Engineer: The target is a bacterial MmcQ/YjbR family DNA-binding protein: MKAEEFRTLALSFRGAIESQHMGHPDFRVGGKIFATLGTKNDVAMVKLKPEQQSAFIEEWPDIFYPASGTWGQRGATMIRLSKADKSSARKALTTAWKNISSFGG

The starting design is a 66-residue minibinder: SEELEEEIEDIIADIIENMTMDELVTLSRLVRAYRAKYPDEEDPKRKMIVDIMARLVDEMLEIYSQ

In silico complex, binder last:
């Protein structure tokens, strides 16, 4: 999927807003980041818990991979946008949004 | 201890994880300036906190550069 498609999908979640600083879009709910776009428009990042990250990588190993270093160990998960579709991206964004949001109860 | 270090790392990560790109750049500069001013930091807790901050900020900046 294209970076613009990912952006539109991230903004479809209740309370989601885009913040952009120095050309780096992030997507927030309640002031907290649940997703970002990379500067080269070929990767995105979603904030998952470590156990959620493992499950997404197991099911879609060509789409999802851990961010490097400590952030990846904490569950930050990269999305290879060239391999992602709306279905896999929506599932990842829903999970990340639910981890942060107070709306979804 | 390893447990104390992990606890401090989690606290610092919670502070950093929602920073904007311009806040991350600013924090990176401040940490670098601190280390330049005190290159022989002798307090092990202060050294550990500063080292954790430097690593976490720089790793997040690297992720954004992807």
């Amino acid at each position: 999927m294209k970076a613009e498609e990912f952006r539109t999908l991230a903004l479809s979640f209740r309370g989601a807003i885009e913040s952009q600083h120095m050309g780096h879009p992030d997507f927030r709910v309640g002031g907290k980041i649940f997703a970002t776009l990379g500067t080269k428009n070929d990767v995105a990042m979603v904030k998952l818990k470590p156990e959620q990250q493992s499950a997404f990588i197991e099911e879609w190993p060509d789409i999802f991979y851990p961010a490097s270093g400590t952030w990846g160990q904490r569950g930050a998960t990269m999305i290879r946008l060239s391999k992602a579709d709306k279905s896999s991206a929506r599932k990842a964004l829903t999970t990340a949004w639910k981890n942060i949001s107070s709306f979804g109860g | 201890s390893e447990e104390l270090e992990e606890e401090i790392e989690d606290i610092i990560a919670d502070i950093i994880e929602n920073m904007t790109m311009d806040e991350l750049v600013t924090l990176s500069r401040l940490v670098r300036a601190y280390r330049a001013k005190y290159p022989d930091e002798e307090d092990p807790k202060r050294k550990m906190i500063v080292d954790i901050m430097a690593r976490l900020v720089d790793e997040m900046l690297e992720i954004y550069s992807q």

How does it sit?

Analyst: Binder A13, I16, E17, L56, M60 and I63 surround target W71. Binder D10, D14 and E17 form salt bridges with target R74, E59 hydrogen-bonds to target T70, and helix 2 meets target H21, M22 and H24. All structures and outcomes here come from computation, with nothing measured.

Engineer: Take that as the template, our best design so far. Binder T20 touches target H21, and V25 touches target M22. Would one anticipate weaker predicted binding from the T20M, V25A mutant?

Analyst: Yes, weaker binding is predicted. M20 still meets H21, but A25 has no steady contact, and binder D22 loses its hydrogen bond to H21. Alanine may be too short, though either substitution could be responsible.

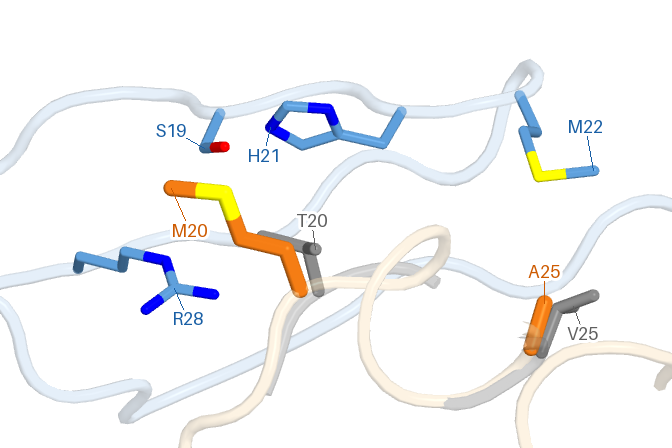
T20M and V25A near target H21 and M22, with old side chains gray, new ones orange and target residues blue. Dashes in these pictures mark polar contacts in a single prediction; the text counts only contacts that most of the models share.

Engineer: Binder E9 grazes target T70, and T20 rests against target H21. Could E9L with T20N boost predicted binding?

Analyst: Yes, binding is predicted to rise. L9 settles against T70, and N20 adds a hydrogen bond to H21. Leucine plausibly suits threonine's methyl group, and an amide suits histidine. Both substitutions enter the template.

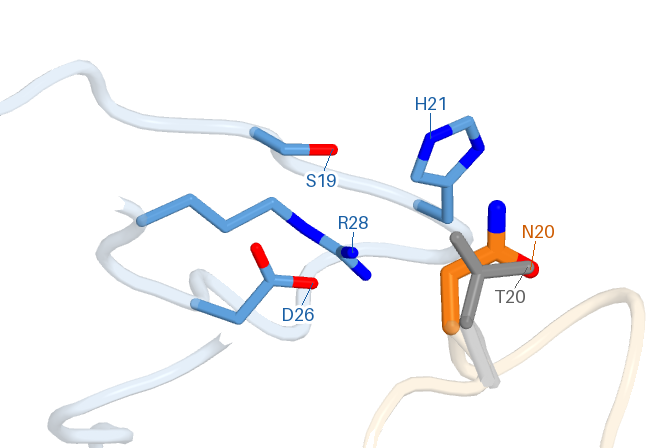
T20N beside target H21, D26 and R28.

Engineer: Binder M60 touches target W71, while Y64 touches target H24 and T36 and hydrogen-bonds to T39. Would M60L with Y64F tighten or loosen the grip?

Analyst: Loosen it greatly, in the prediction. L60 still meets W71, and F64 meets H24 and T36, but the T39 bonds go, as does binder N20's bond to target H21. Branched leucine or the missing hydroxyl may shift the fit.

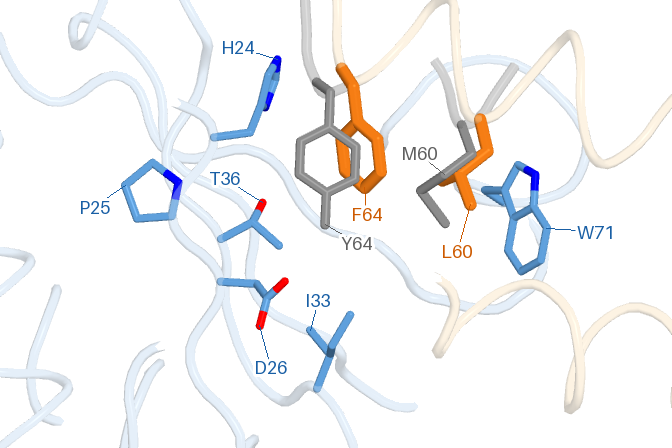
Y64F and M60L near target H24, T36 and W71.

Engineer: Binder A13 lies against target W71 and R74, and I63 against target M45, A67, W71 and M78. If A13R and I63T were adopted, would they be worth keeping?

Analyst: No, predicted binding declines steeply. R13 puts positive charge beside R74, whose salt bridges to binder D10 and D14 vanish. T63 retains only M78. Charge repulsion and lost hydrophobic contact probably both hurt.

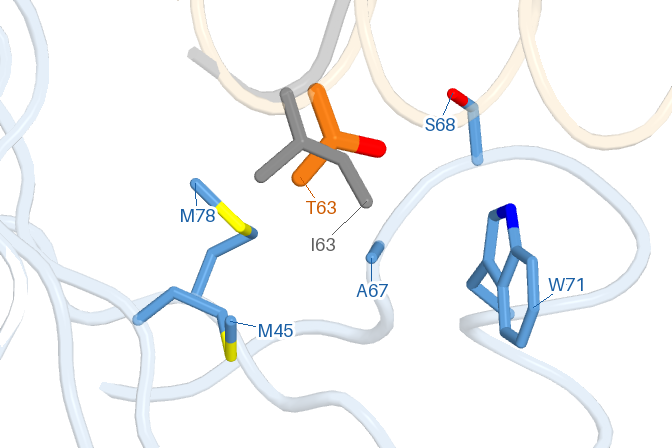
I63T among target M45, A67, W71 and M78.

Engineer: Binder E59 touches target G69 and hydrogen-bonds to T70, including its backbone; M60 meets target W71. Tell me whether E59K with M60Q affects binding.

Analyst: It seems to: predicted binding weakens drastically. The mutant cannot be placed reliably, so its contacts are unknown. Lysine cannot accept glutamate's hydrogen bonds, and glutamine is a more polar neighbor for tryptophan; either might matter.

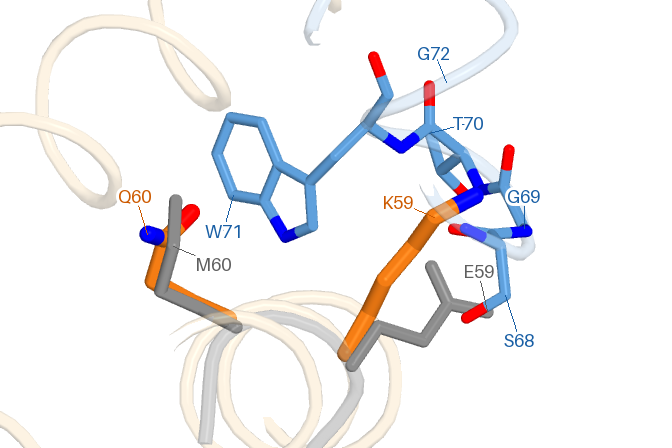
E59K and M60Q, overlaid on the template's pose, near target G69, T70 and W71.

Engineer: Binder L9 touches target T70. N18 touches target K32 and hydrogen-bonds to R28 and the I33 backbone. L9F with N18T: good idea or bad?

Analyst: Bad idea; computed binding drops sharply. F9 still reaches T70, but T18 keeps only its backbone bond to R28. Threonine may be too short to reach I33, although F9 could share the blame.

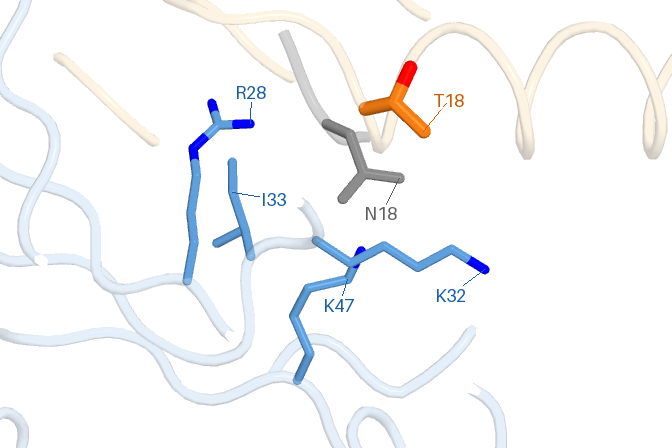
N18T beside target R28, K32, I33 and K47.

Engineer: Binder L9 rests on target T70, and E17 on target W71. Would one anticipate weaker computed binding with L9Y and E17M?

Analyst: Yes, it is expected to weaken. Y9 moves to target R74, which loses binder D14 to target K47. M17 touches target M45, K47 and W71, but those extra contacts apparently cannot offset the rearrangement.

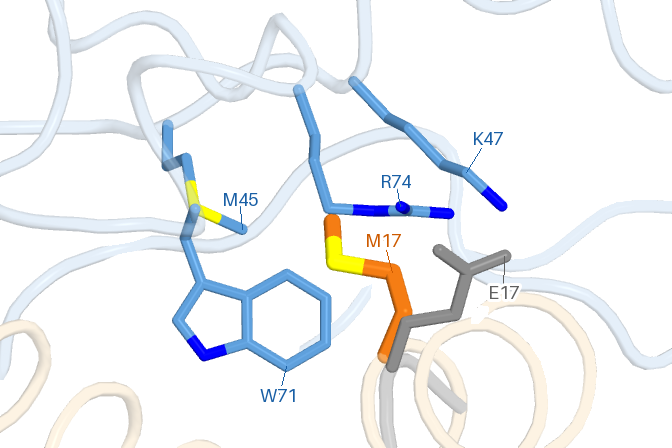
E17M among target M45, K47, W71 and R74.

Engineer: Binder E59 bonds to target T70, and Y64 contacts target H24, T36 and T39. Could E59T with Y64Q boost modelled binding?

Analyst: No, the pair is predicted to reduce binding severely. No dependable complex emerges. Threonine may fall short of T70, and glutamine lacks tyrosine's broad surface, but these are inferences from the template.

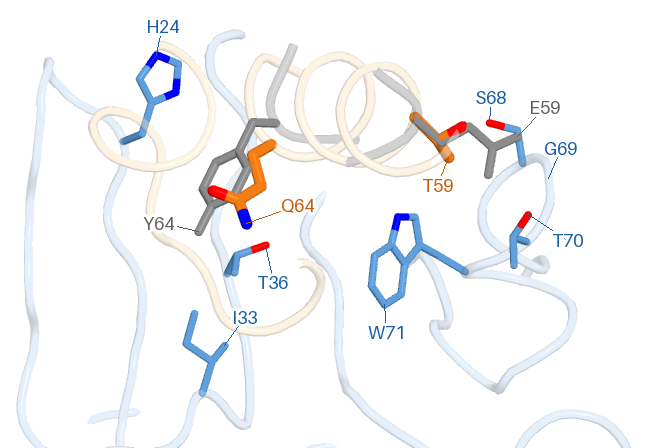
Y64Q and E59T, overlaid on the template's pose, near target H24, T36 and T70.

Engineer: Binder A13 meets target W71 and R74, and Q66 makes backbone bonds with target T39 and K40. Would A13M with Q66S tighten or loosen the grip?

Analyst: Loosen it substantially, as modelled. M13 keeps both neighbors and S66 keeps T39, but the K40 bond goes, and binder M21 and D22 lose interactions with target H21. Methionine might wedge the partners apart, though the contacts don't fully explain so large a drop.

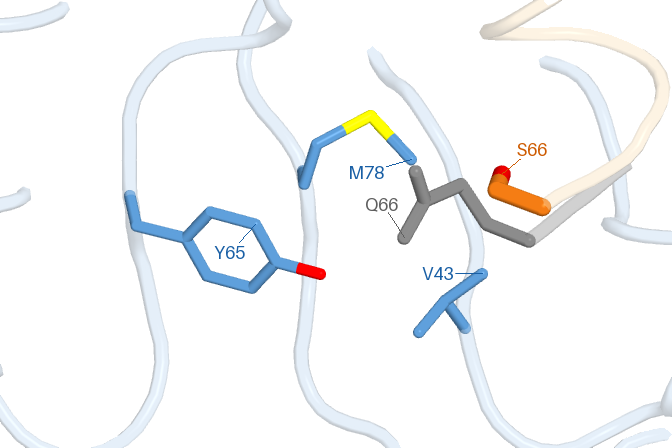
Q66S near target V43, Y65 and M78.

Engineer: Binder I16 touches target W71, and E59 engages target G69 and T70. Would I16V with E59F be worth keeping?

Analyst: No, expected binding falls steeply, and the mutant's position is uncertain. Phenylalanine cannot reproduce the side-chain bonds to T70. Three different replacements of E59 now share this result, which implicates glutamate's loss, though each has a companion substitution.

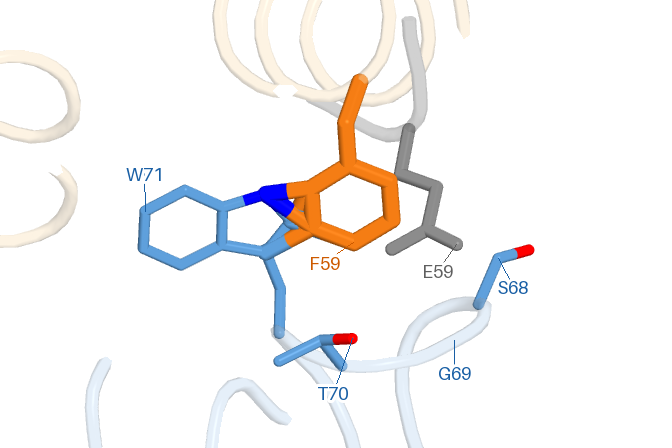
E59F beside target S68, G69, T70 and W71.

Engineer: Binder N18 contacts target R28, K32 and I33, and Y64 contacts target H24, T36 and T39. Tell me whether N18D with Y64R affects binding.

Analyst: It seems to: predicted binding improves. D18 preserves asparagine's contacts and adds a salt bridge to target K47. R64 touches T36 and makes a backbone bond to H24, giving up T39. An acid plausibly suits the basic patch around position 18, though neither substitution is isolated. Both join the template.

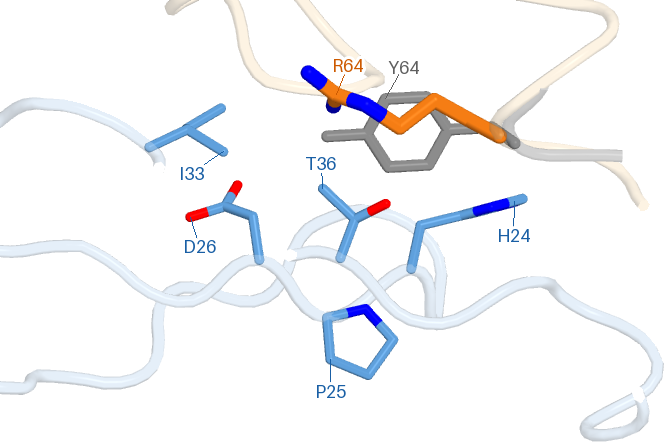
Y64R beside target H24, D26 and T36.

Engineer: Binder D22 touches target H21, and D40 has no lasting target contact. D22E with D40N: good idea or bad?

Analyst: Neither, really; computed binding holds about steady. E22 touches target M22 instead, and N40 stays out of the interface. The longer acid seems merely to trade neighbors. The template stays.

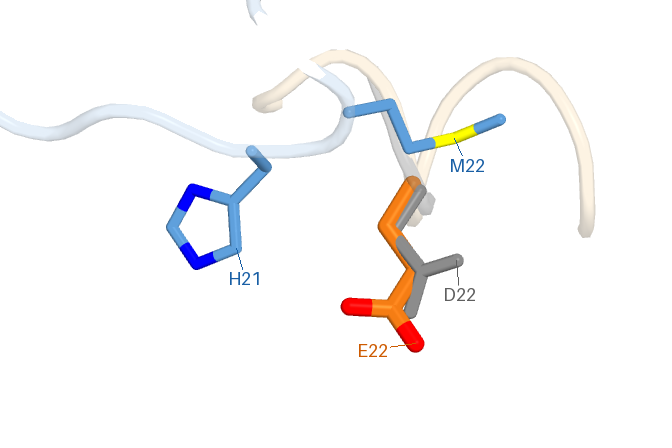
D22E near target H21 and M22.

Engineer: Binder D18 contacts target R28, K32 and I33 and pairs with K47; Q66 bonds to the target K40 backbone. Would one anticipate weaker predicted binding with D18Y and Q66E?

Analyst: Yes, that is the prediction. Y18 lies against R28, K32 and I33 but forfeits the salt bridge, while E66 trades K40 for target Y65. Binder D14's bridge to target R74 also goes. Lost charge pairing may outweigh the added surface.

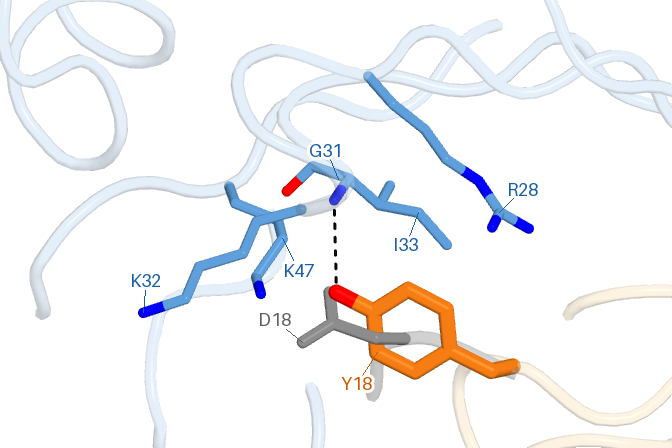
D18Y among target R28, K32, I33 and K47.

Engineer: Binder L9 touches target T70. E17 touches target W71 and now forms a salt bridge with K47. Could L9R with E17L boost computed binding?

Analyst: No, binding is predicted to fall. R9 finds no stable partner, and L17 touches K47 and W71 without the salt bridge. Either loss could contribute.

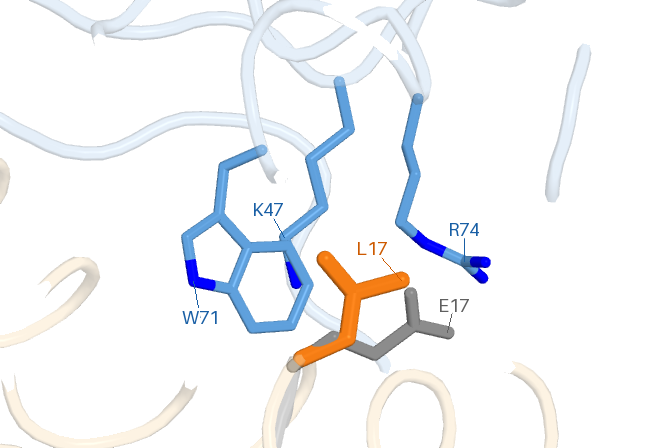
E17L beside target K47, W71 and R74.

Engineer: Binder I16 and E17 both meet target W71, with E17 also paired to K47. Would I16V with E17F tighten or loosen the grip?

Analyst: Neither, as modelled. V16 retains W71, and F17 spreads across target I33, M45, K47 and W71, perhaps offsetting the lost salt bridges from binder positions 17 and 18 to K47. Valine's tolerance here further implicates E59F in the earlier pairing. The template stands.

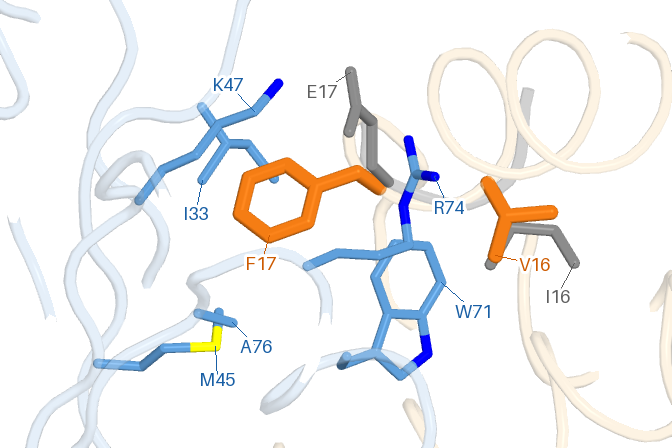
E17F and I16V near target I33, M45, K47 and W71.

Engineer: Binder I11 has no steady target contact, while E17 engages target K47 and W71. Would I11E with E17F be worth keeping?

Analyst: Not especially; predicted binding barely changes. E11 also stays clear of the target, and F17 repeats its four contacts, again without the K47 salt bridges. Aromatic contact seems a roughly even trade for charge pairing.

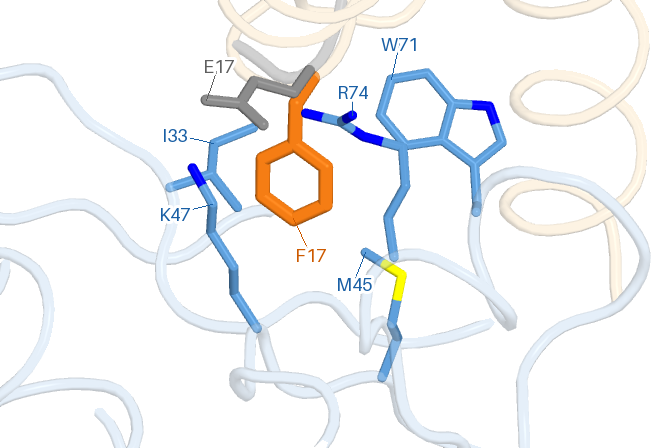
E17F among target I33, M45, K47 and W71.

Engineer: Which design comes out best overall?

Analyst: The template carrying E9L, N18D, T20N and Y64R, with a confidently modelled interface and better predicted binding than the start: SEELEEEILDIIADIIEDMNMDELVTLSRLVRAYRAKYPDEEDPKRKMIVDIMARLVDEMLEIRSQ

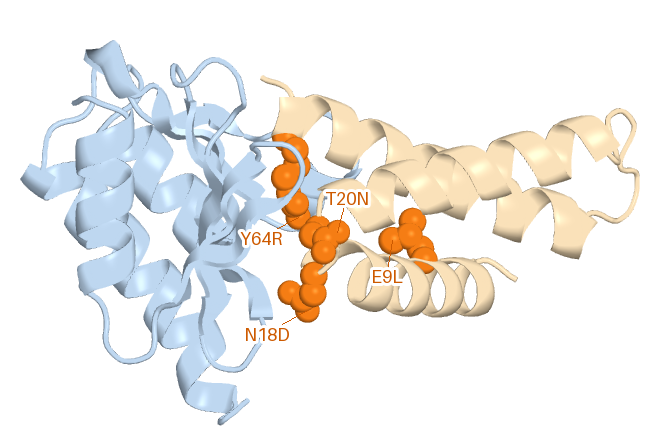
The final complex, with the target pale blue, the binder pale orange and side chains that differ from the start as orange spheres.

Engineer: What does this target want from a binder?

Analyst: The predictions favor a hydrophobic cradle for target W71, built from small A13 alongside I16, L56, M60 and I63, with binder E59 hydrogen-bonding to target T70. They favor acids at binder 10 and 14 for target R74, and at 17 and 18 for target K47, although phenylalanine serves about equally at 17. At the edges, the favored binder residues are L9 against target T70, N20 bonding to target H21, V25 against target M22 and R64 beside target T36.

Since the substitutions come in pairs, individual effects remain inferences. Still, the predictions argue against replacing binder E59, enlarging A13, putting positive charge near target R74, introducing polar side chains at binder 60 or 63, or swapping leucine at 9 for an aromatic or arginine.